Scientist: The target is a bacterial GTA-gp10 family protein, with this sequence: MANPARGEVALAVADTEYTLKFSTNAICELEDRLDKGLNLIVANMERLTTVRALLWAGLRAKHPDVTITQAGEIIDRIGMAQATEVIGKALTAAFPPNEADAKNG

The starting minibinder is: SLPPGASRAERMKELHRNIAIAFFRARLAKVLEDSGDEELFRETVRKIKEIFEKSDDLSESEEKASRLIKALQ

The predicted pose of the binder on its target:
């Protein structure tokens, strides 16, 4: 079960409950693969390719067997709006806004 | 985007601005999916970006963006 205190966000897809967590290693791997800093990656979240890569990266900490293709299949099932929402929540948990907002993490 | 040498605090603010913009763009796309009004979509995305770029108050900007989208529903 996802623990918000650990920067984890739950995503239920049919009978499977996924846990997203943007660990440091996951973010570094994502930045290396896309040859872009995280800020630029997030700025391109209108692109399906970017959302798929972010979702895949967020799943690696708890679901290392999930492939980039399977991340795409998850997006097919939940849609871009929900995918963007869960990614955003997980990124916010990993990088809380200023001190006033950190209590949500 | 940020200039070279931007501080960690500046990078975090930009990150959260971009996260919020992506979230509201995705909501807007869902709201407008049946109309197919590409010009309204582009204009509203521009307004959303402007809301977040004009202010460092993320909560205020999110509220404004939410009201903007709700006005289209």
């Amino acid at each position: 079960m996802a623990n918000p205190a650990r920067g984890e966000v739950a995503l239920a897809v049919a009978d499977t409950e996924y846990t997203l967590k943007f660990s440091t290693n996951a973010i570094c791997e994502l930045e290396d693969r896309l040859d872009k800093g995280l800020n630029l990656i997030v700025a391109n979240m209108e692109r399906l390719t970017t959302v798929r890569a972010l979702l895949w990266a967020g799943l690696r900490a708890k679901h290392p067997d999930v492939t980039i293709t399977q991340a795409g299949e998850i997006i097919d099932r939940i849609g871009m709006a929900q995918a963007t929402e869960v990614i955003g929540k997980a990124l916010t948990a990993a990088f809380p806004p200023n001190e006033a907002d950190a209590k949500n993490g | 985007s940020l200039p070279p040498g931007a501080s960690r605090a500046e990078r975090m603010k930009e990150l959260h601005r971009n996260i919020a913009i992506a979230f509201f763009r995705a909501r807007l796309a869902k709201v407008l999916e049946d109309s197919g009004d590409e010009e309204l979509f582009r204009e509203t995305v521009r307004k959303i970006k402007e809301i977040f770029e004009k202010s460092d108050d993320l909560s205020e900007s999110e509220e404004k963006a939410s009201r903007l989208i709700k006005a289209l529903q």

Colleague: Every structure and binding effect here is computed rather than measured.

Scientist: The first step is H16R. The binder's H16, in its first helix, rests against target T92, F95, P96 and P97 and hydrogen-bonds to the F95 backbone. What does arginine do?

Colleague: It is predicted to weaken binding. R16 only grazes target F95, P96 and P97, and the binder shifts, bringing its A26 and K30 to target E85. The long, flexible side chain probably cannot reproduce the ring's close fit and hydrogen bond.

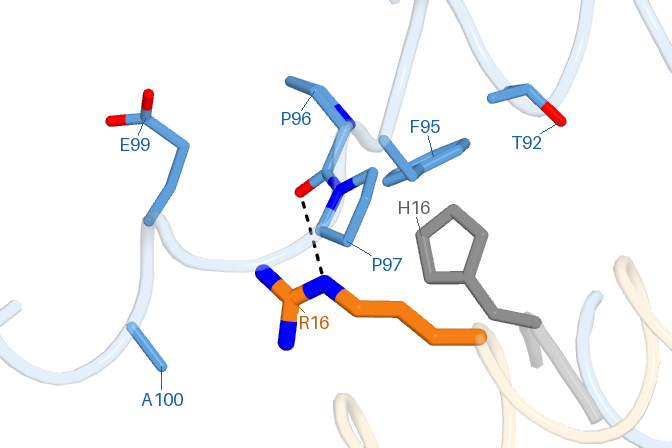
H16R near target T92, F95, P96 and P97, with the old side chain gray, the new one orange and target residues blue. Only one of the repeated predictions is pictured each time, with dashes for its possible hydrogen bonds; the text counts only contacts that most of the models share.

Scientist: What about A22Y? That alanine, further along the same helix, touches target M45.

Colleague: Predicted binding is much weaker, and no reliable binding arrangement emerges. There may be too little room beside M45 for an aromatic ring.

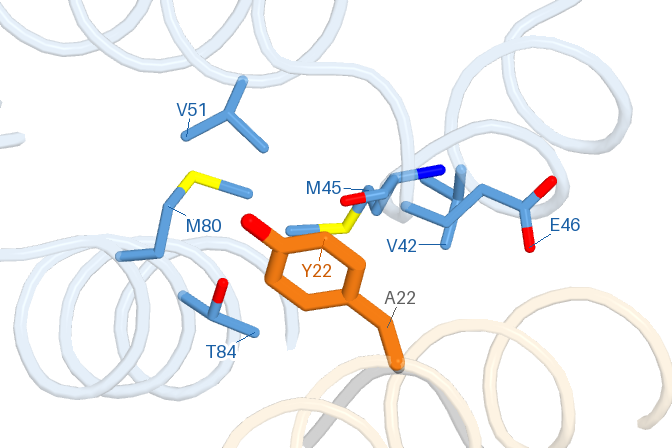
A22Y laid onto the earlier design's pose, near target V42, M45, E46 and T84.

Scientist: And H16N, at the histidine beside target F95 and the prolines?

Colleague: The calculation strongly disfavors it and cannot place the binder with confidence. Asparagine can form hydrogen bonds, but perhaps lacks the reach and flat surface needed here.

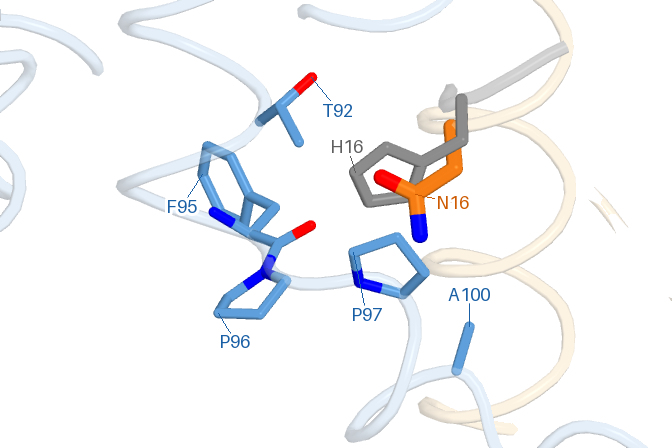
H16N with target T92, F95, P96 and P97.

Scientist: How does A22D fare, at the alanine facing target M45?

Colleague: It is predicted to weaken binding greatly, again leaving the complex uncertain. Aspartate is fairly small, so the likelier trouble is burying a charge against a greasy methionine.

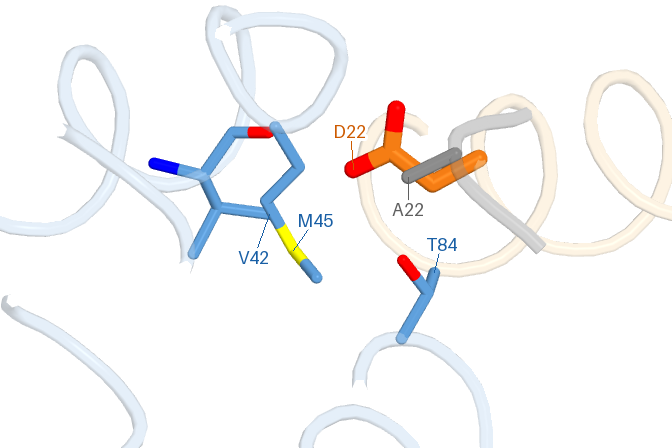
A22D with target V42, M45 and T84.

Scientist: Next is E14D+A22R. The binder's E14, also in the first helix, just brushes target N39, while A22 meets target M45.

Colleague: Predicted binding is far weaker, with no trustworthy placement. A bulky, charged residue at 22 is a plausible culprit given the earlier swaps, but E14D could contribute.

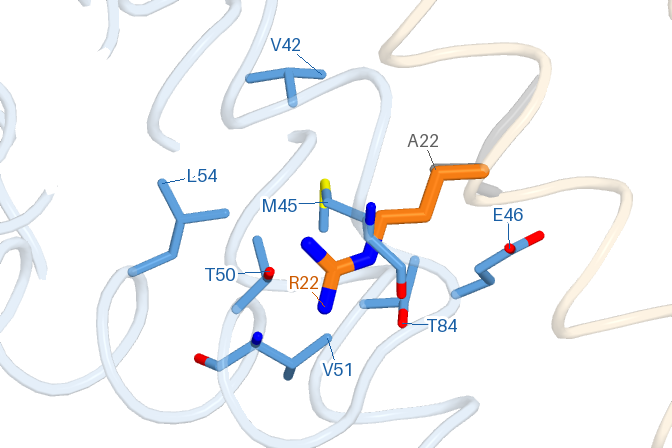
A22R laid onto the earlier design's pose, near target V42, M45, E46 and V51.

Scientist: What of R25K? The binder's R25 lies against E46, in a target loop, and forms a salt bridge with it.

Colleague: The calculation disfavors it. K25 keeps the salt bridge but loses the packing, which suggests that covering E46 matters beyond pairing with its charge.

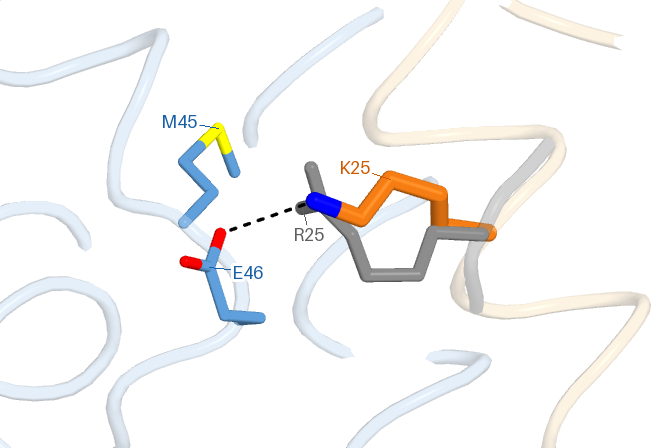
R25K with target M45 and E46.

Scientist: Then I19N. That isoleucine sits against G88 and L91 on a target helix.

Colleague: Predicted binding is essentially unchanged, so the starting design remains the incumbent. N19 still touches both and adds hydrogen bonds to the target's G88 backbone and T92. These may offset the cost of putting a polar group there.

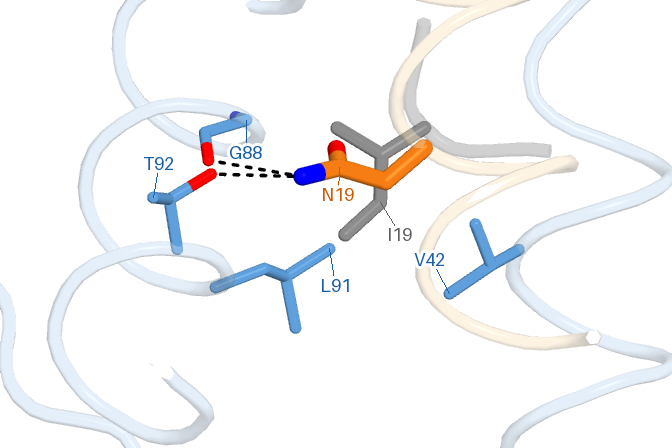
I19N with target V42, G88, L91 and T92.

Scientist: And N18V, where the binder's asparagine leans on target V42 and A43?

Colleague: That is predicted to weaken binding. Valine touches the same residues, so the contacts offer no explanation, even though a hydrophobic side chain looks suited to them.

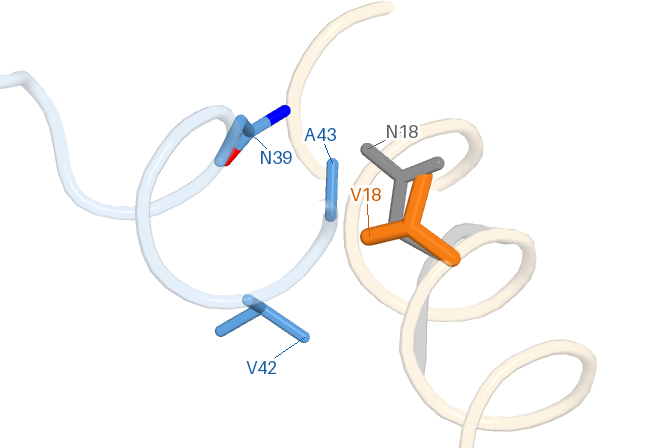
N18V with target N39, V42 and A43.

Scientist: How about A26L? The binder's A26 contacts A81 and T84 on a target helix.

Colleague: Predicted binding is weaker. L26 keeps those partners, and the binder's F23 picks up target G88. The larger side chain may hold the helices at a less comfortable spacing, though the contacts don't show that.

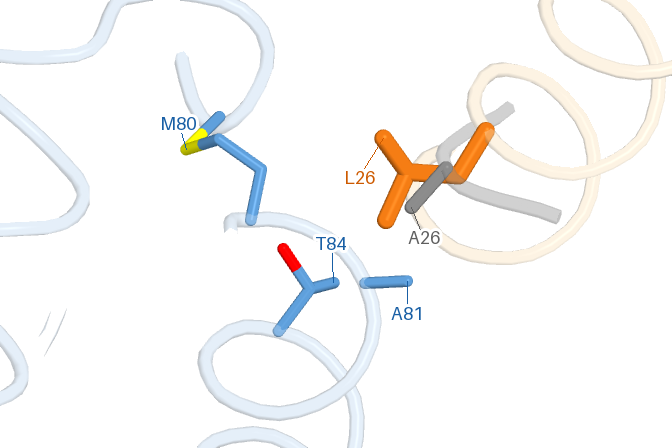
A26L with target M80, A81 and T84.

Scientist: Now N18G+A29R, both in the first helix. N18 touches target V42 and A43, and A29 has no lasting target contact.

Colleague: The pair is favored by the calculation and becomes the incumbent. G18 hardly reaches target V42, and R29 finds no stable partner. The binder's L15 also stops packing against target N39, and its F23 against target E85. These losses don't explain the gain, and neither swap can be credited alone.

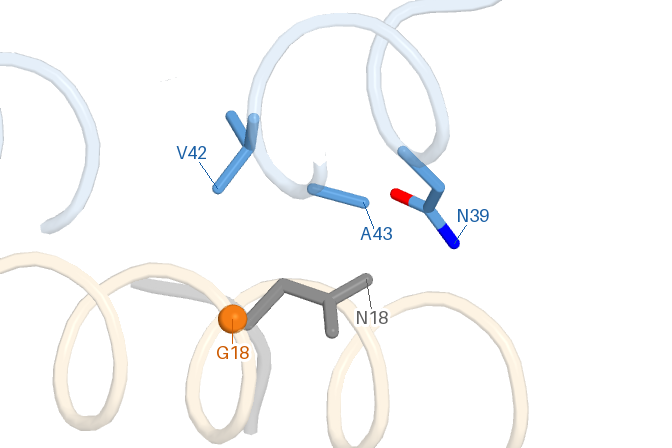
N18G with target N39, V42 and A43.

Scientist: On that design, what does M12I+H16L do? The binder's M12 rests on target F95. Its H16 touches target T92 and P97 and hydrogen-bonds to the F95 backbone.

Colleague: It is predicted to weaken binding sharply, and the binder has no dependable position. Leucine cannot supply the side-chain hydrogen bond, and isoleucine may meet F95 less well than flexible methionine. Either could be responsible.

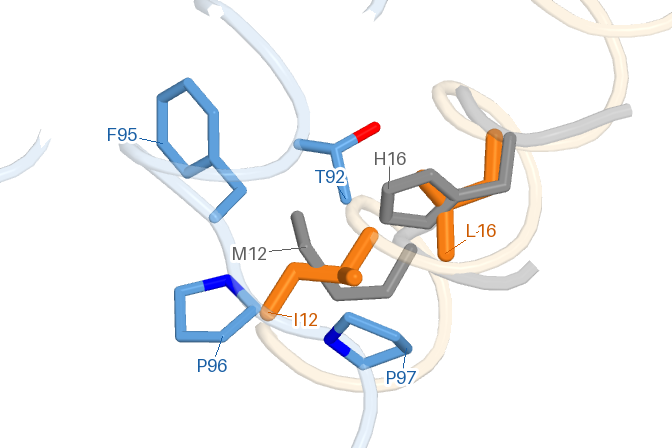
M12I and H16L with target T92, F95, P96 and P97.

Scientist: What about R8F? That arginine, early in the first helix, has no persistent contact with the target.

Colleague: It is strongly disfavored by the calculation. F8 makes no persistent contact either, so the contacts leave this large effect unexplained.

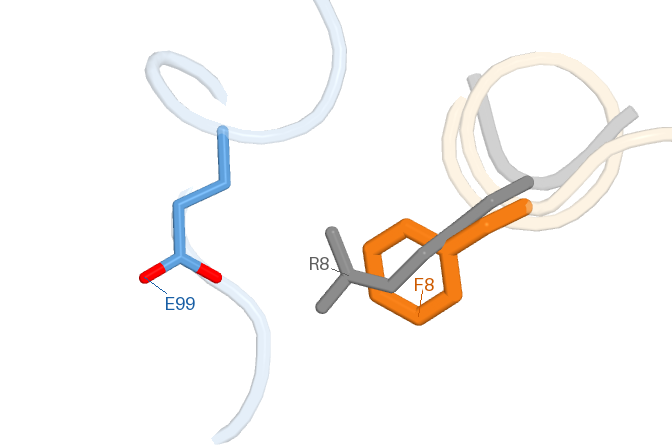
R8F with target E99.

Scientist: And H16N+R25S? H16 holds the target's F95 backbone and touches T92 and P97, while R25 packs and pairs with target E46.

Colleague: Predicted binding is weaker. N16 only skims target F95 and P97, and S25 has no regular partner. The binder shifts, and F41 and V45 from its second helix meet target E46. Those contacts apparently don't make up for the losses at 16 and 25.

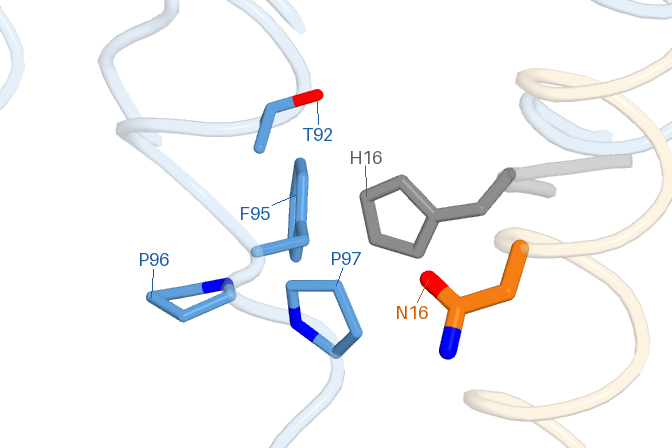
H16N with target T92, F95, P96 and P97.

Scientist: How does E14L go, at the glutamate that brushes target N39?

Colleague: The calculation disfavors it. L14 is just as marginal a contact. The binder's F23 regains target E85, while its H16 loses target T92. Leucine probably gains little beside a polar asparagine, but the cause is unclear.

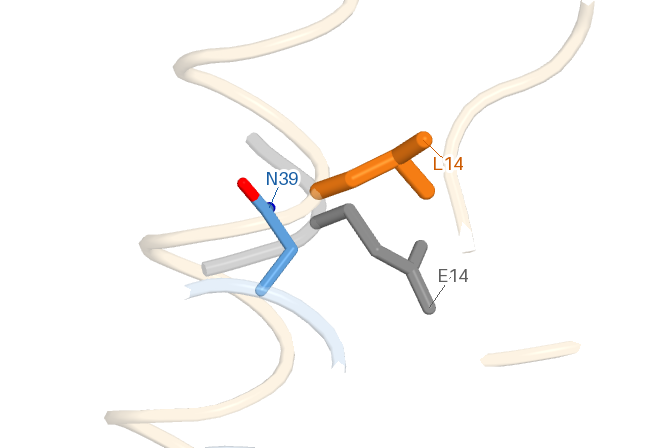
E14L with target N39.

Scientist: Next, H16Q+A26G. H16 still has its hydrogen bond to target F95 and its contacts with T92 and P97, and A26 touches target A81.

Colleague: Predicted binding is much weaker, with no convincing complex. Glutamine gives up the ring, while glycine removes a methyl group and can loosen a helix. Their effects can't be separated here.

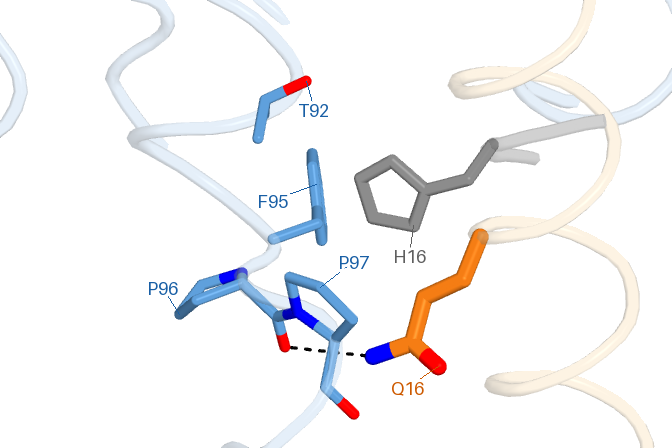
H16Q with target T92, F95, P96 and P97.

Scientist: What does R25I do, at the arginine that lies against target E46 and forms the salt bridge?

Colleague: It is predicted to strengthen binding greatly, and it joins N18G+A29R in the incumbent. I25 packs against E46 without a salt bridge. The binder's F23 gains target G88 and K89 and its A26 gains target E85, though H16 loses target T92. A compact hydrophobic side chain may cover the glutamate's carbon stem and let the helix settle better. That fits lysine and serine, neither of which packs there.

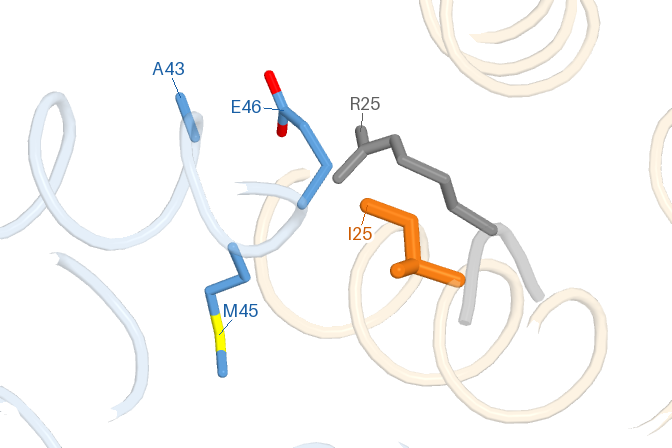
R25I with target A43, M45 and E46.

Scientist: Then L2F+H16Q. The binder's L2, in its opening loop, grazes target N39. H16 now hydrogen-bonds to the backbone of target F95 and P96 and rests on P97.

Colleague: The pair is predicted to weaken binding. F2 has no sustained target contact. Q16 keeps the F95 hydrogen bond and the P97 contact but loses the bond to P96. Glutamine seems a partial stand-in for histidine, although L2F may share the blame.

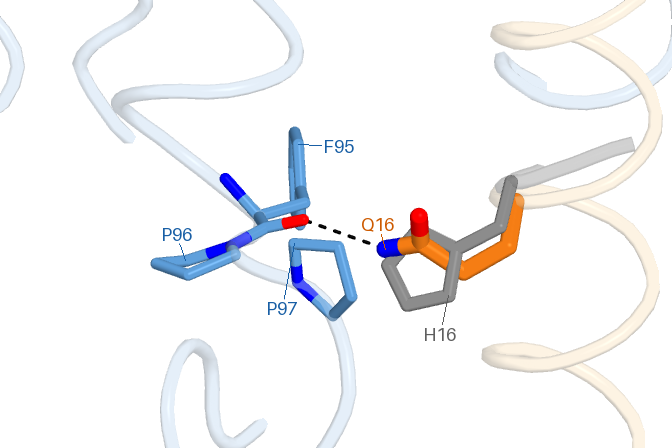
H16Q with target F95, P96 and P97.

Scientist: And I19L, at the isoleucine against target G88 and L91?

Colleague: It is disfavored by the calculation. L19 keeps L91 but trades G88 for target V42, and the binder's K49 gains a hydrogen bond to target N44. Asparagine kept the G88 contact with no predicted cost, so staying close to G88 may count for more than hydrophobicity.

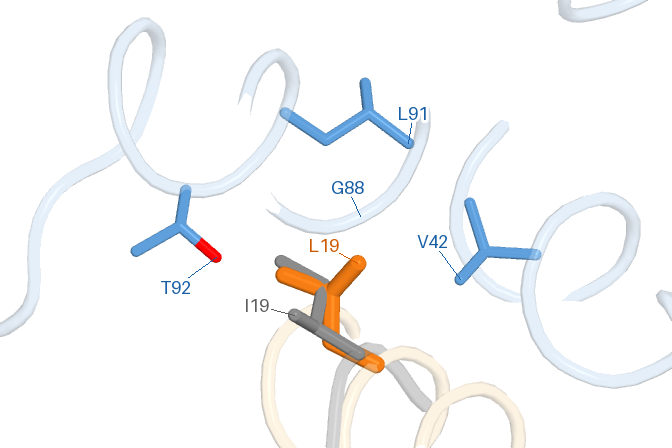
I19L with target V42, G88, L91 and T92.

Scientist: What about A22T, at the alanine touching target M45?

Colleague: Predicted binding is stronger, and this becomes the incumbent. T22 keeps the M45 contact, and the binder's I25 now reaches M45 too. Its R29 packs against target E46 and hydrogen-bonds to target T84. Small, uncharged threonine plausibly fills a space that suits neither tyrosine's bulk nor the charge of aspartate or arginine.

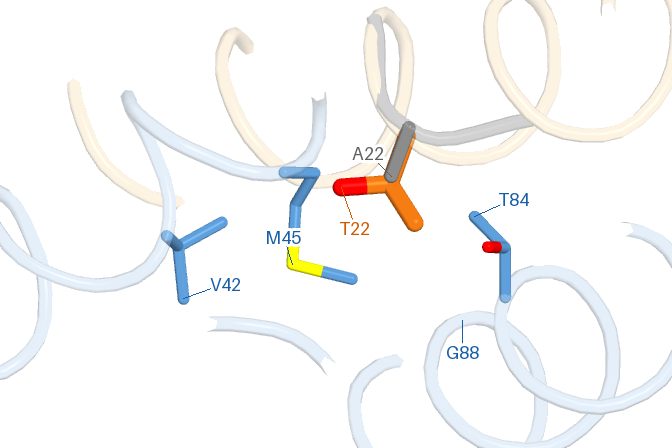
A22T with target V42, M45, T84 and G88.

Scientist: Which design comes out best overall?

Colleague: That one, carrying N18G+A22T+R25I+A29R. Its predicted binding is much stronger than the starting design's, and the interface is modelled with confidence. Its sequence is: SLPPGASRAERMKELHRGIAITFFIARLRKVLEDSGDEELFRETVRKIKEIFEKSDDLSESEEKASRLIKALQ

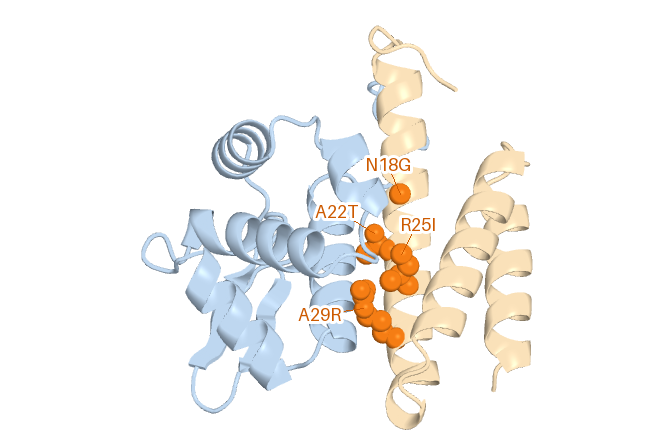
The final complex, with the target pale blue, the binder pale orange and side chains that differ from the start as orange spheres.

Scientist: So what does this target want from a binder?

Colleague: The predictions favor a helix with hydrophobic side chains along one face and well-placed hydrogen bonds. At one end, the binder's M12 and L15 cover target F95, with L15 also meeting L38 and V42, and its E14 hydrogen-bonds to target N39. Histidine is preferred at 16, where it packs against target F95 and P97 and bonds to that loop's backbone. Every design replacing it is disfavored, though several carry another swap.

In the middle, the calculation favors isoleucine at 19 against target L91, with asparagine about equal in the earlier design. The binder's F23 lies over target G88 and K89. Small, uncharged residues suit 22 and 26: threonine beside target M45, and alanine beside target T84 and E85.

At the other end, isoleucine at 25 is favored for packing against target M45 and E46. The binder's R29 bonds to the backbone of those residues and to target T84, while touching M80 and A81, though its benefit is never isolated. From the binder's second helix, F41 and V45 pack against target E46, and K49 supplies a salt bridge to it.

The predictions argue against bulk or charge at 22, lysine at 25, valine at 18, and leucine at 14, 19 or 26. They also favor keeping the binder's R8 over phenylalanine, a reminder that a position without stable target contact is not necessarily free to change.